Designing a nanobody against ribosomal protein uL23

A phenylalanine in a loop near the target's C-terminus stands out at this site, offering an aromatic ring among hydrophobic side chains and arginines. The target is uL23, a protein of the bacterial large ribosomal subunit.

Target sequence: MKDYRDVIIRPIITEQSMKLNEEHNKVTFEVAKDTNKIEVRQAVENLFGVKVKKVNIMNTKPKKKRVGRYTGKVGGYKKAVVTLAEGNNIPLFASEEE

Starting nanobody sequence: DVQLVESGGGLVQPGGSLRLSCAASGRTFDGLIMGWFRQAPGKEREFIGAIYLKYGDTYYALSEKGRFTISRDNSKNTLYLQMNSLRPEDTAVYYCAAMMLNEDTKRYYNYWGQGTLVTVSS

Modelled complex:
Amino acid sequence: MKDYRDVIIRPIITEQSMKLNEEHNKVTFEVAKDTNKIEVRQAVENLFGVKVKKVNIMNTKPKKKRVGRYTGKVGGYKKAVVTLAEGNNIPLFASEEE
Amino acid sequence: DVQLVESGGGLVQPGGSLRLSCAASGRTFDGLIMGWFRQAPGKEREFIGAIYLKYGDTYYALSEKGRFTISRDNSKNTLYLQMNSLRPEDTAVYYCAAMMLNEDTKRYYNYWGQGTLVTVSS
Repeated sequence: MKDYRDVIIRPIITEQSMKLNEEHNKVTFEVAKDTNKIEVRQAVENLFGVKVKKVNIMNTKPKKKRVGRYTGKVGGYKKAVVTLAEGNNIPLFASEEE
Repeated sequence: DVQLVESGGGLVQPGGSLRLSCAASGRTFDGLIMGWFRQAPGKEREFIGAIYLKYGDTYYALSEKGRFTISRDNSKNTLYLQMNSLRPEDTAVYYCAAMMLNEDTKRYYNYWGQGTLVTVSS
């Protein structure tokens, strides 16, 4: 069984993700590449003490990188947009105090 | 548990520079993210920027306009805010915040310092 901290890598903070948090009560995380919606829900609920309404998982595109004569993939990560149930929040940096 | 203490505030002339420190104490420094906020008299608390503790990536609010730099001393539990080209409008109480793991509950919590005053005036 994975530690929940191995599922949730870090919050993703961008202008778009902060807007989603403020307006739609969604929090965006980078998550482990081998995870799924069920593990992400469980991890977020347990790590932050909240109820999750919905999880949408997306994979970002890996980038090609040339090192000498080799071409490999660099980057690429899995992210999850987590919708919190009404009355729940994770106060990142979009919401200071309420 | 975890305590955050800001320092380095004071009086500085317009155009000057100031470096704020935020020391985190308590259990192991196992956090998710740390950041800086400020609150001018009569205004809402404003986000300045943040650093991800595991990877060291930084994010800054657009209003910051490139004058402020966030850094961290990996060997110490200390977050820094370097402020350059200071203006009277930067006068505020500056707060450090962090999302840290509580090892007893295995949950992340938000922690706030008590703030340090920065006054920019000639």

All structures and outcomes here are computed predictions, and none has been checked by experiment. Numbering runs sequentially along each chain and follows no antibody scheme. Each candidate makes its swaps in the incumbent, the best binder so far, and is judged against it.

At the start, binder Ile33 and Phe37 rest against that phenylalanine, target Phe93. CDR2 covers the target from Ile9 to Ile13, while CDR3 meets target Leu47, Phe48 and Gly49.

1. One would expect the Tyr52His/Asp57Glu variant to bind about as tightly as the incumbent. In CDR2, histidine keeps the packing on target Arg10 and Pro11, and glutamate keeps the salt bridge to Arg10. Hydrogen bonds to the target backbone at Pro11 and Ile13 disappear without evident net cost.

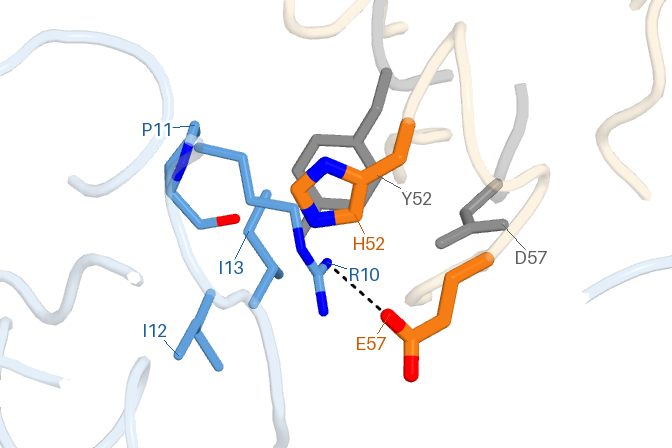
Tyr52His/Asp57Glu beside target Arg10 to Ile13, with old side chains gray, new ones orange and target residues blue. Each close-up shows one of several predicted models, with close polar atoms joined by dashes; a bond that most other predictions lack is treated as absent in the text.

2. Arg107Phe is expected to lower affinity sharply. This CDR3 arginine lies against target Leu47 and Gly49, whereas the variant cannot be placed reliably. A rigid ring may be a poor substitute for a long, flexible, charged side chain here.

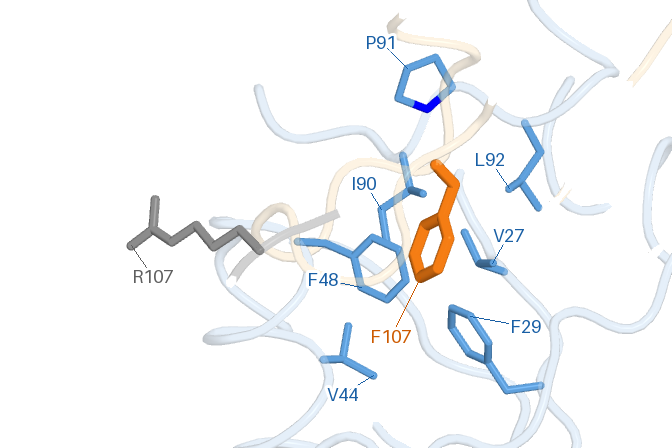
Arg107Phe overlaid on the earlier pose, with target Phe48, Ile90 and Pro91.

3. CDR1 receives Met34Val, and the predicted outcome is essentially no change. Methionine only grazes target Phe93 and valine makes no lasting contact, so there is probably little to lose.

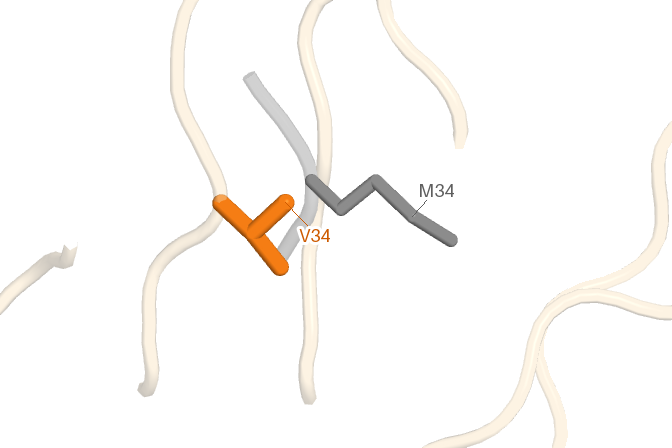
Met34Val, with no target residue near enough to draw.

4. In this binder, Met99Leu does not appreciably alter modelled binding. Either side chain packs from CDR3 onto target Phe48, as suits two hydrophobic residues of similar size.

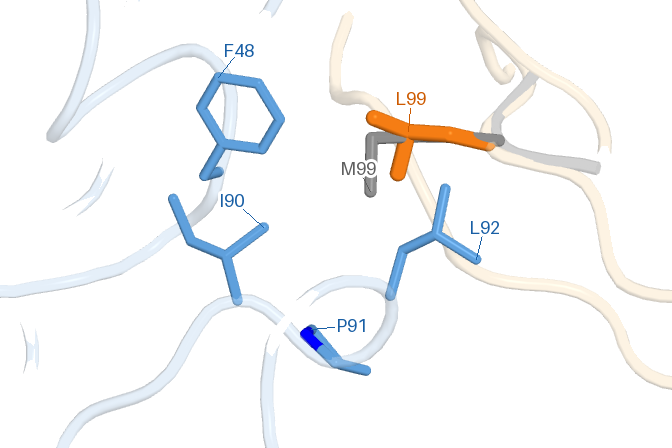
Met99Leu with target Phe48 and Ile90 to Leu92.

5. As for Glu103Val/Asn110Asp, the binder is predicted to end up binding worse. In the incumbent's CDR3, Glu103 brushes target Arg5 and Asn110 hydrogen-bonds to the backbone of target Pro91. Aspartate lacks asparagine's donor group, but the variant's pose is uncertain and neither swap can be blamed alone.

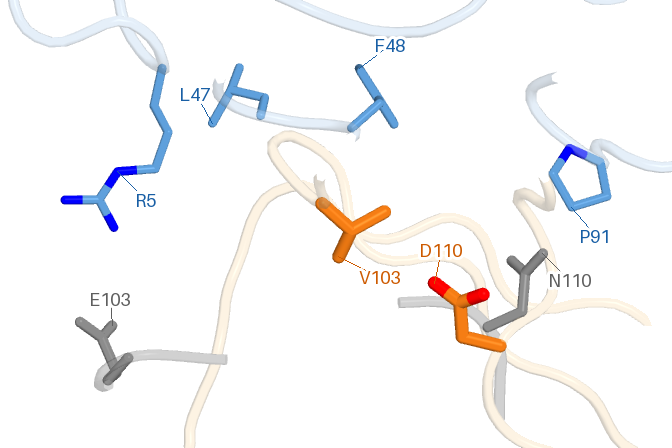
Glu103Val/Asn110Asp overlaid on the earlier pose, with target Arg5 and Pro91.

6. The Leu32Ala variant would be expected to hold the target about as tightly as the incumbent. Shortening this CDR1 side chain removes its contact with target Pro11, and the pose shifts. Binder Ile33 leaves target Ile13 while binder Met99 reaches target Ile90 and Pro91, so gains may offset losses.

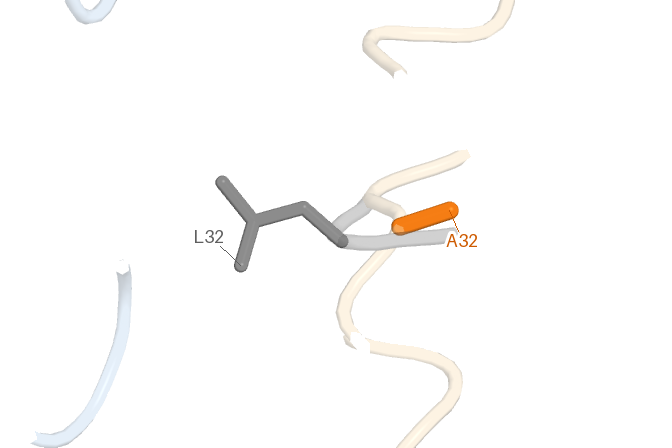
Leu32Ala, with the old binder overlaid on the new pose.

7. Ala50Val/Met100Ala is expected to raise affinity, and this candidate becomes the incumbent. In CDR2, alanine scarcely reaches target Phe93, whereas the larger valine packs on target Ile13. CDR3 position 100 has no stable contact before or after, though neighboring Met99 gains one with target Phe93. Better hydrophobic filling is a plausible cause, but the two swaps are not tested separately.

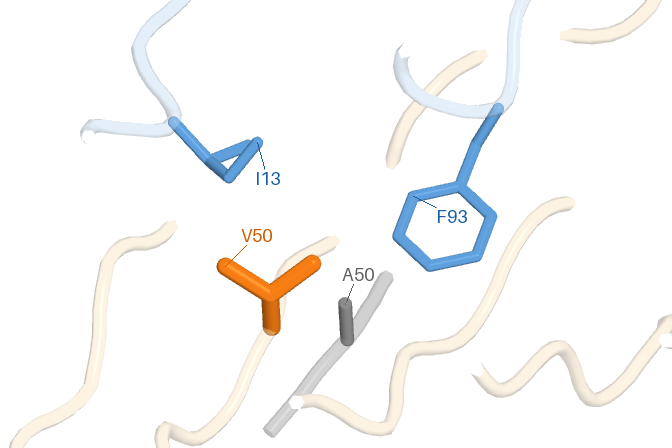
Ala50Val with target Ile13 and Phe93.

8. The swap Lys106Ile is made in CDR3, and the computed outcome is a steep decline. Lysine only skims target Asn46 and Leu47, yet the variant has no dependable pose. Such light contacts do not explain so large a loss.

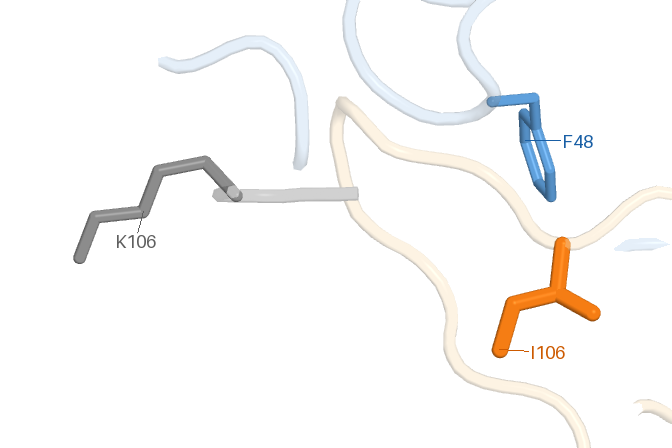
Lys106Ile overlaid on the earlier pose, with target Phe48.

9. In this binder, Met99Ile/Arg107Phe greatly reduces predicted binding. The incumbent's Met99 touches target Phe48 and Phe93, and its Arg107 touches target Leu47 and Gly49, but the variant cannot be positioned with confidence. Arg107Phe is damaging alone in candidate 2 and could account for this, leaving the effect of isoleucine unknown.

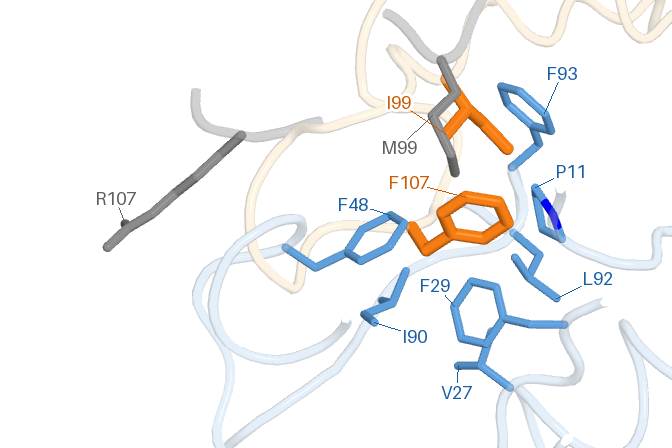
Met99Ile/Arg107Phe overlaid on the earlier pose, with target Phe48, Ile90 and Phe93.

10. With Tyr108Val, the modelled binder ends up binding far worse. This CDR3 tyrosine lies on target Leu47 and Phe48, and its backbone hydrogen-bonds to that of Leu47. No trustworthy pose emerges with valine, which is probably too short to replace the ring's packing.

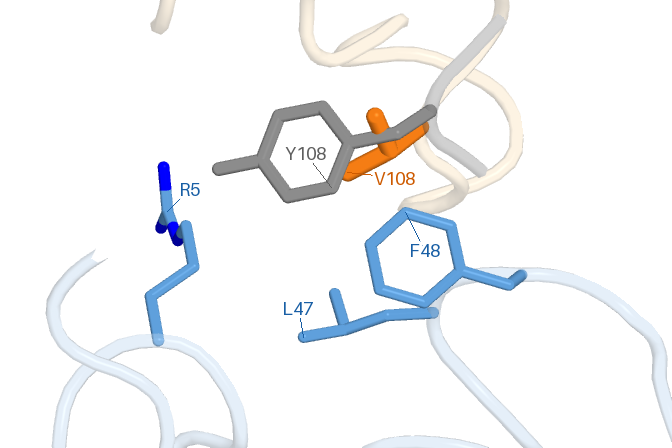
Tyr108Val with target Arg5, Leu47 and Phe48.

11. One would expect Leu32Tyr to bind much as the incumbent does. Like alanine, tyrosine gives up leucine's packing on target Pro11 and finds no steady partner. With both a small and a large replacement tolerated, that contact appears dispensable.

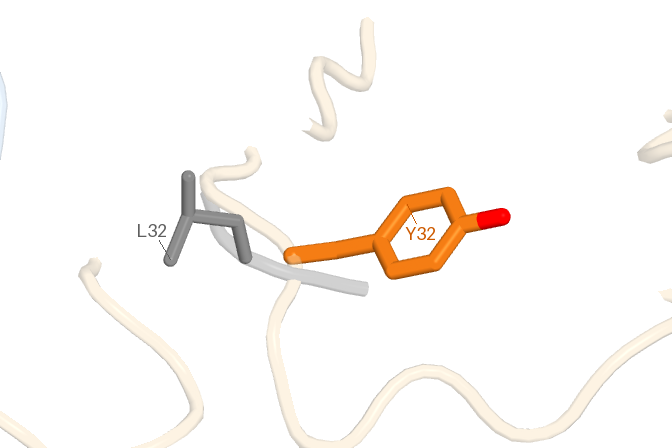
Leu32Tyr, with the old binder overlaid on the new pose.

12. Arg107Gly is expected to lower affinity severely. Glycine removes the side chain that meets target Leu47 and Gly49, and the binder's placement becomes uncertain. Since phenylalanine also fares badly, arginine's reach or charge seems to matter more than bulk alone.

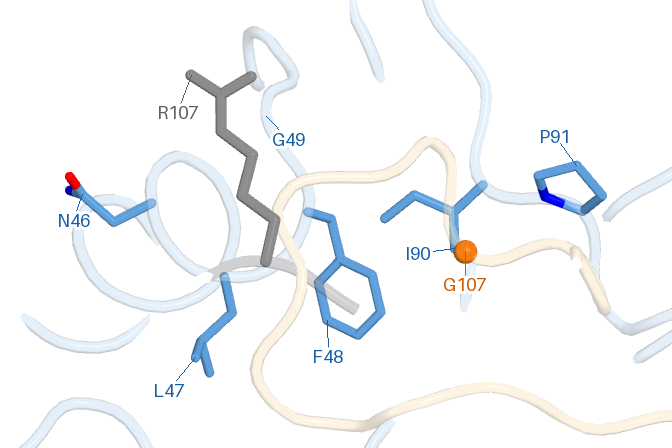
Arg107Gly overlaid on the earlier pose, with target Asn46 to Gly49.

13. CDR3 receives Leu101Phe, and the predicted outcome is an improvement. Leucine hardly meets target Arg5, while phenylalanine packs against it, plausibly because an aromatic face suits arginine's flat, positive guanidinium group. Binder Tyr52 also gains a hydrogen bond to the backbone of target Pro11. The swap joins Ala50Val/Met100Ala in the incumbent.

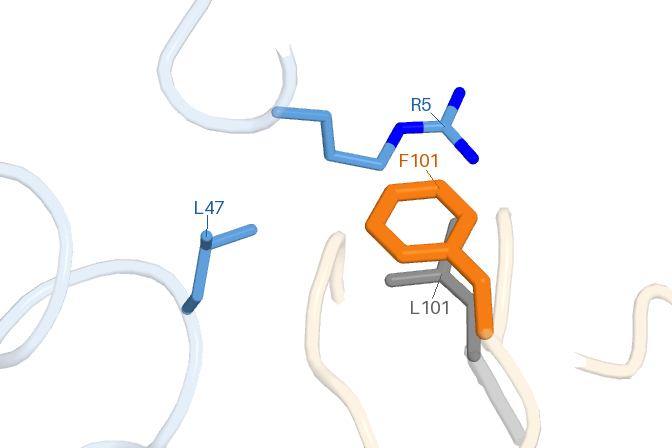
Leu101Phe with target Arg5 and Leu47.

14. In this binder, Ile33Phe/Ala97Met leaves computed binding about level. At CDR1 position 33, phenylalanine keeps target Pro11 and Ile13 but loses Phe93. At CDR3 position 97, methionine also loses target Phe93 and only grazes Leu92. Binder Phe47 picks up the target ring, which may compensate.

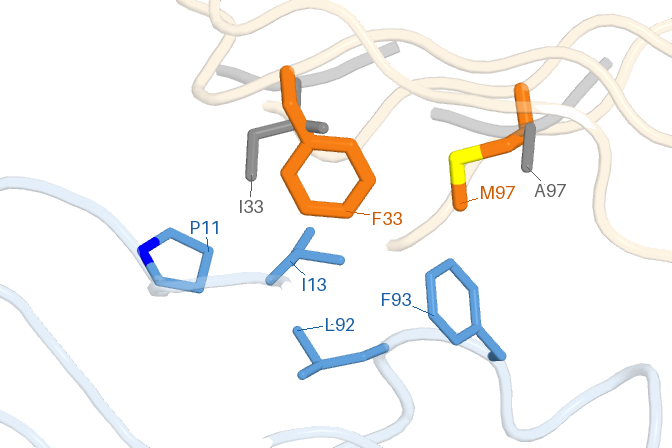
Ile33Phe/Ala97Met with target Pro11, Ile13, Leu92 and Phe93.

15. As for Asn110Leu, the binder is predicted to bind about as well as before. Leucine trades the hydrogen bond to target Pro91 for packing on that residue and stays against target Phe93. Nonpolar contact seems an adequate substitute on this hydrophobic loop.

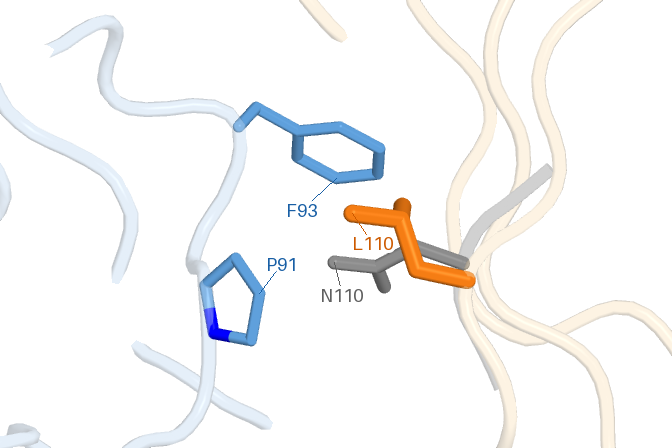
Asn110Leu with target Pro91 and Phe93.

16. One would expect Tyr52Asp/Asn110Met to bind roughly as tightly as the incumbent. Aspartate replaces tyrosine's packing and backbone hydrogen bonds with a salt bridge to target Arg10. Methionine keeps target Phe93 but loses the bond to Pro91. These exchanges may roughly cancel.

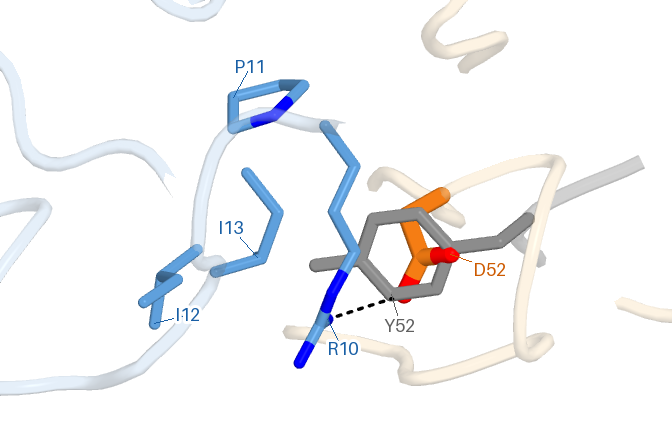
Tyr52Asp with target Arg10 to Ile13.

17. Tyr52Val is expected to leave affinity essentially intact. Valine gives up target Arg10 and the backbone hydrogen bonds, settling against hydrophobic target Ile13 instead. This suggests that tyrosine's ring and hydroxyl are both replaceable.

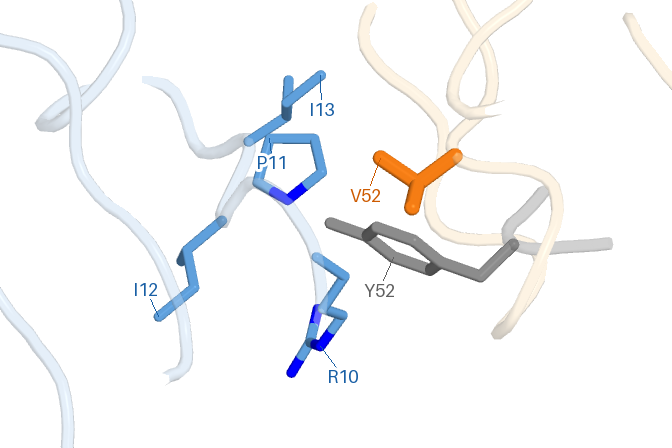
Tyr52Val with target Arg10 to Ile13.

18. The swaps Tyr52Pro/Tyr59Leu are made in CDR2, and predicted binding declines steeply. In the incumbent, Tyr52 engages target Arg10, Pro11 and Ile13, while Tyr59 rests on target Thr14 and hydrogen-bonds to the backbone of Glu15. The variant has no reliable pose. Proline may distort the loop, or the loss of binder Tyr59 may matter, and this pair cannot distinguish the two.

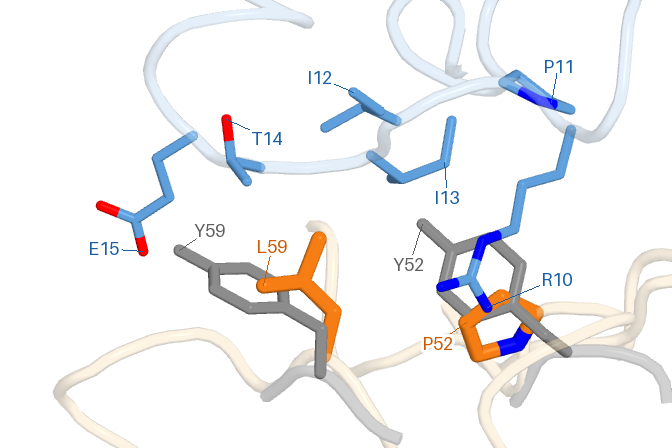
Tyr52Pro/Tyr59Leu overlaid on the earlier pose, with target Arg10 to Glu15.

19. In this binder, Tyr52Glu boosts predicted binding and is kept. Glutamate loses the backbone hydrogen bonds but retains packing on target Arg10, adds a salt bridge to it and reaches target Ile13. It combines what aspartate and valine offer separately, which may explain the gain. Elsewhere, binder Phe47 moves from target Met18 to Phe93, and binder Val50 leaves target Ile13.

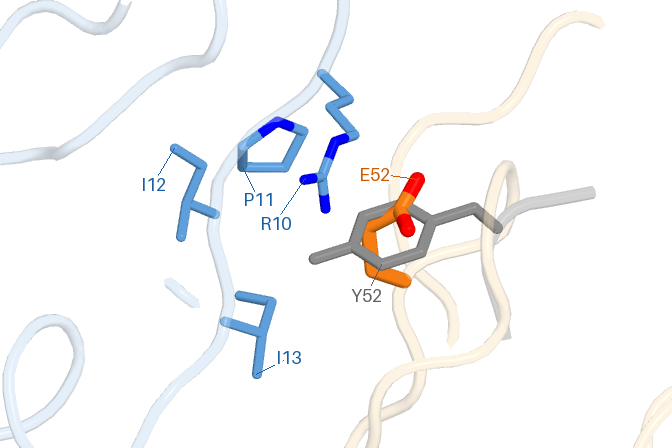
Tyr52Glu with target Arg10 to Ile13.

The best design overall is candidate 19, carrying Ala50Val/Tyr52Glu/Met100Ala/Leu101Phe. Its interface is confidently modelled, and it is predicted to bind far better than the starting nanobody.

Final sequence: DVQLVESGGGLVQPGGSLRLSCAASGRTFDGLIMGWFRQAPGKEREFIGVIELKYGDTYYALSEKGRFTISRDNSKNTLYLQMNSLRPEDTAVYYCAAMAFNEDTKRYYNYWGQGTLVTVSS

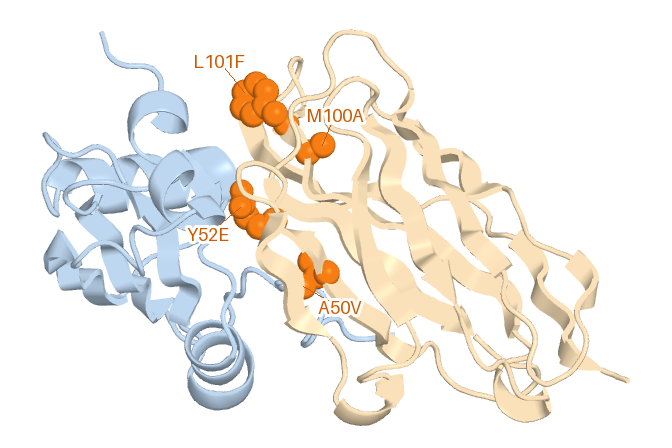
The whole final complex, with the target pale blue, the binder pale orange and side chains that differ from the start as orange spheres.

The predictions favor a binder that keeps Arg107 and Tyr108 against the target's Leu47 to Gly49 segment and gives both target arginines suitable partners. For target Arg10, that means an acid long enough to pack as well as pair, binder Glu52, alongside Asp57. For target Arg5, it means an aromatic ring at binder position 101, with salt bridges from Asp30 and Glu103. Target Phe93 is best served by hydrophobic neighbors, here binder Ile33, Phe37, Phe47, Val50 and Ala97, although valine's benefit is seen only together with Met100Ala.

Binder positions 32 and 34 appear tolerant, and leucine is accepted at 99 and 110. The predictions argue against phenylalanine or glycine at 107, valine at 108 and isoleucine at 106, and against the pairs Glu103Val/Asn110Asp and Tyr52Pro/Tyr59Leu.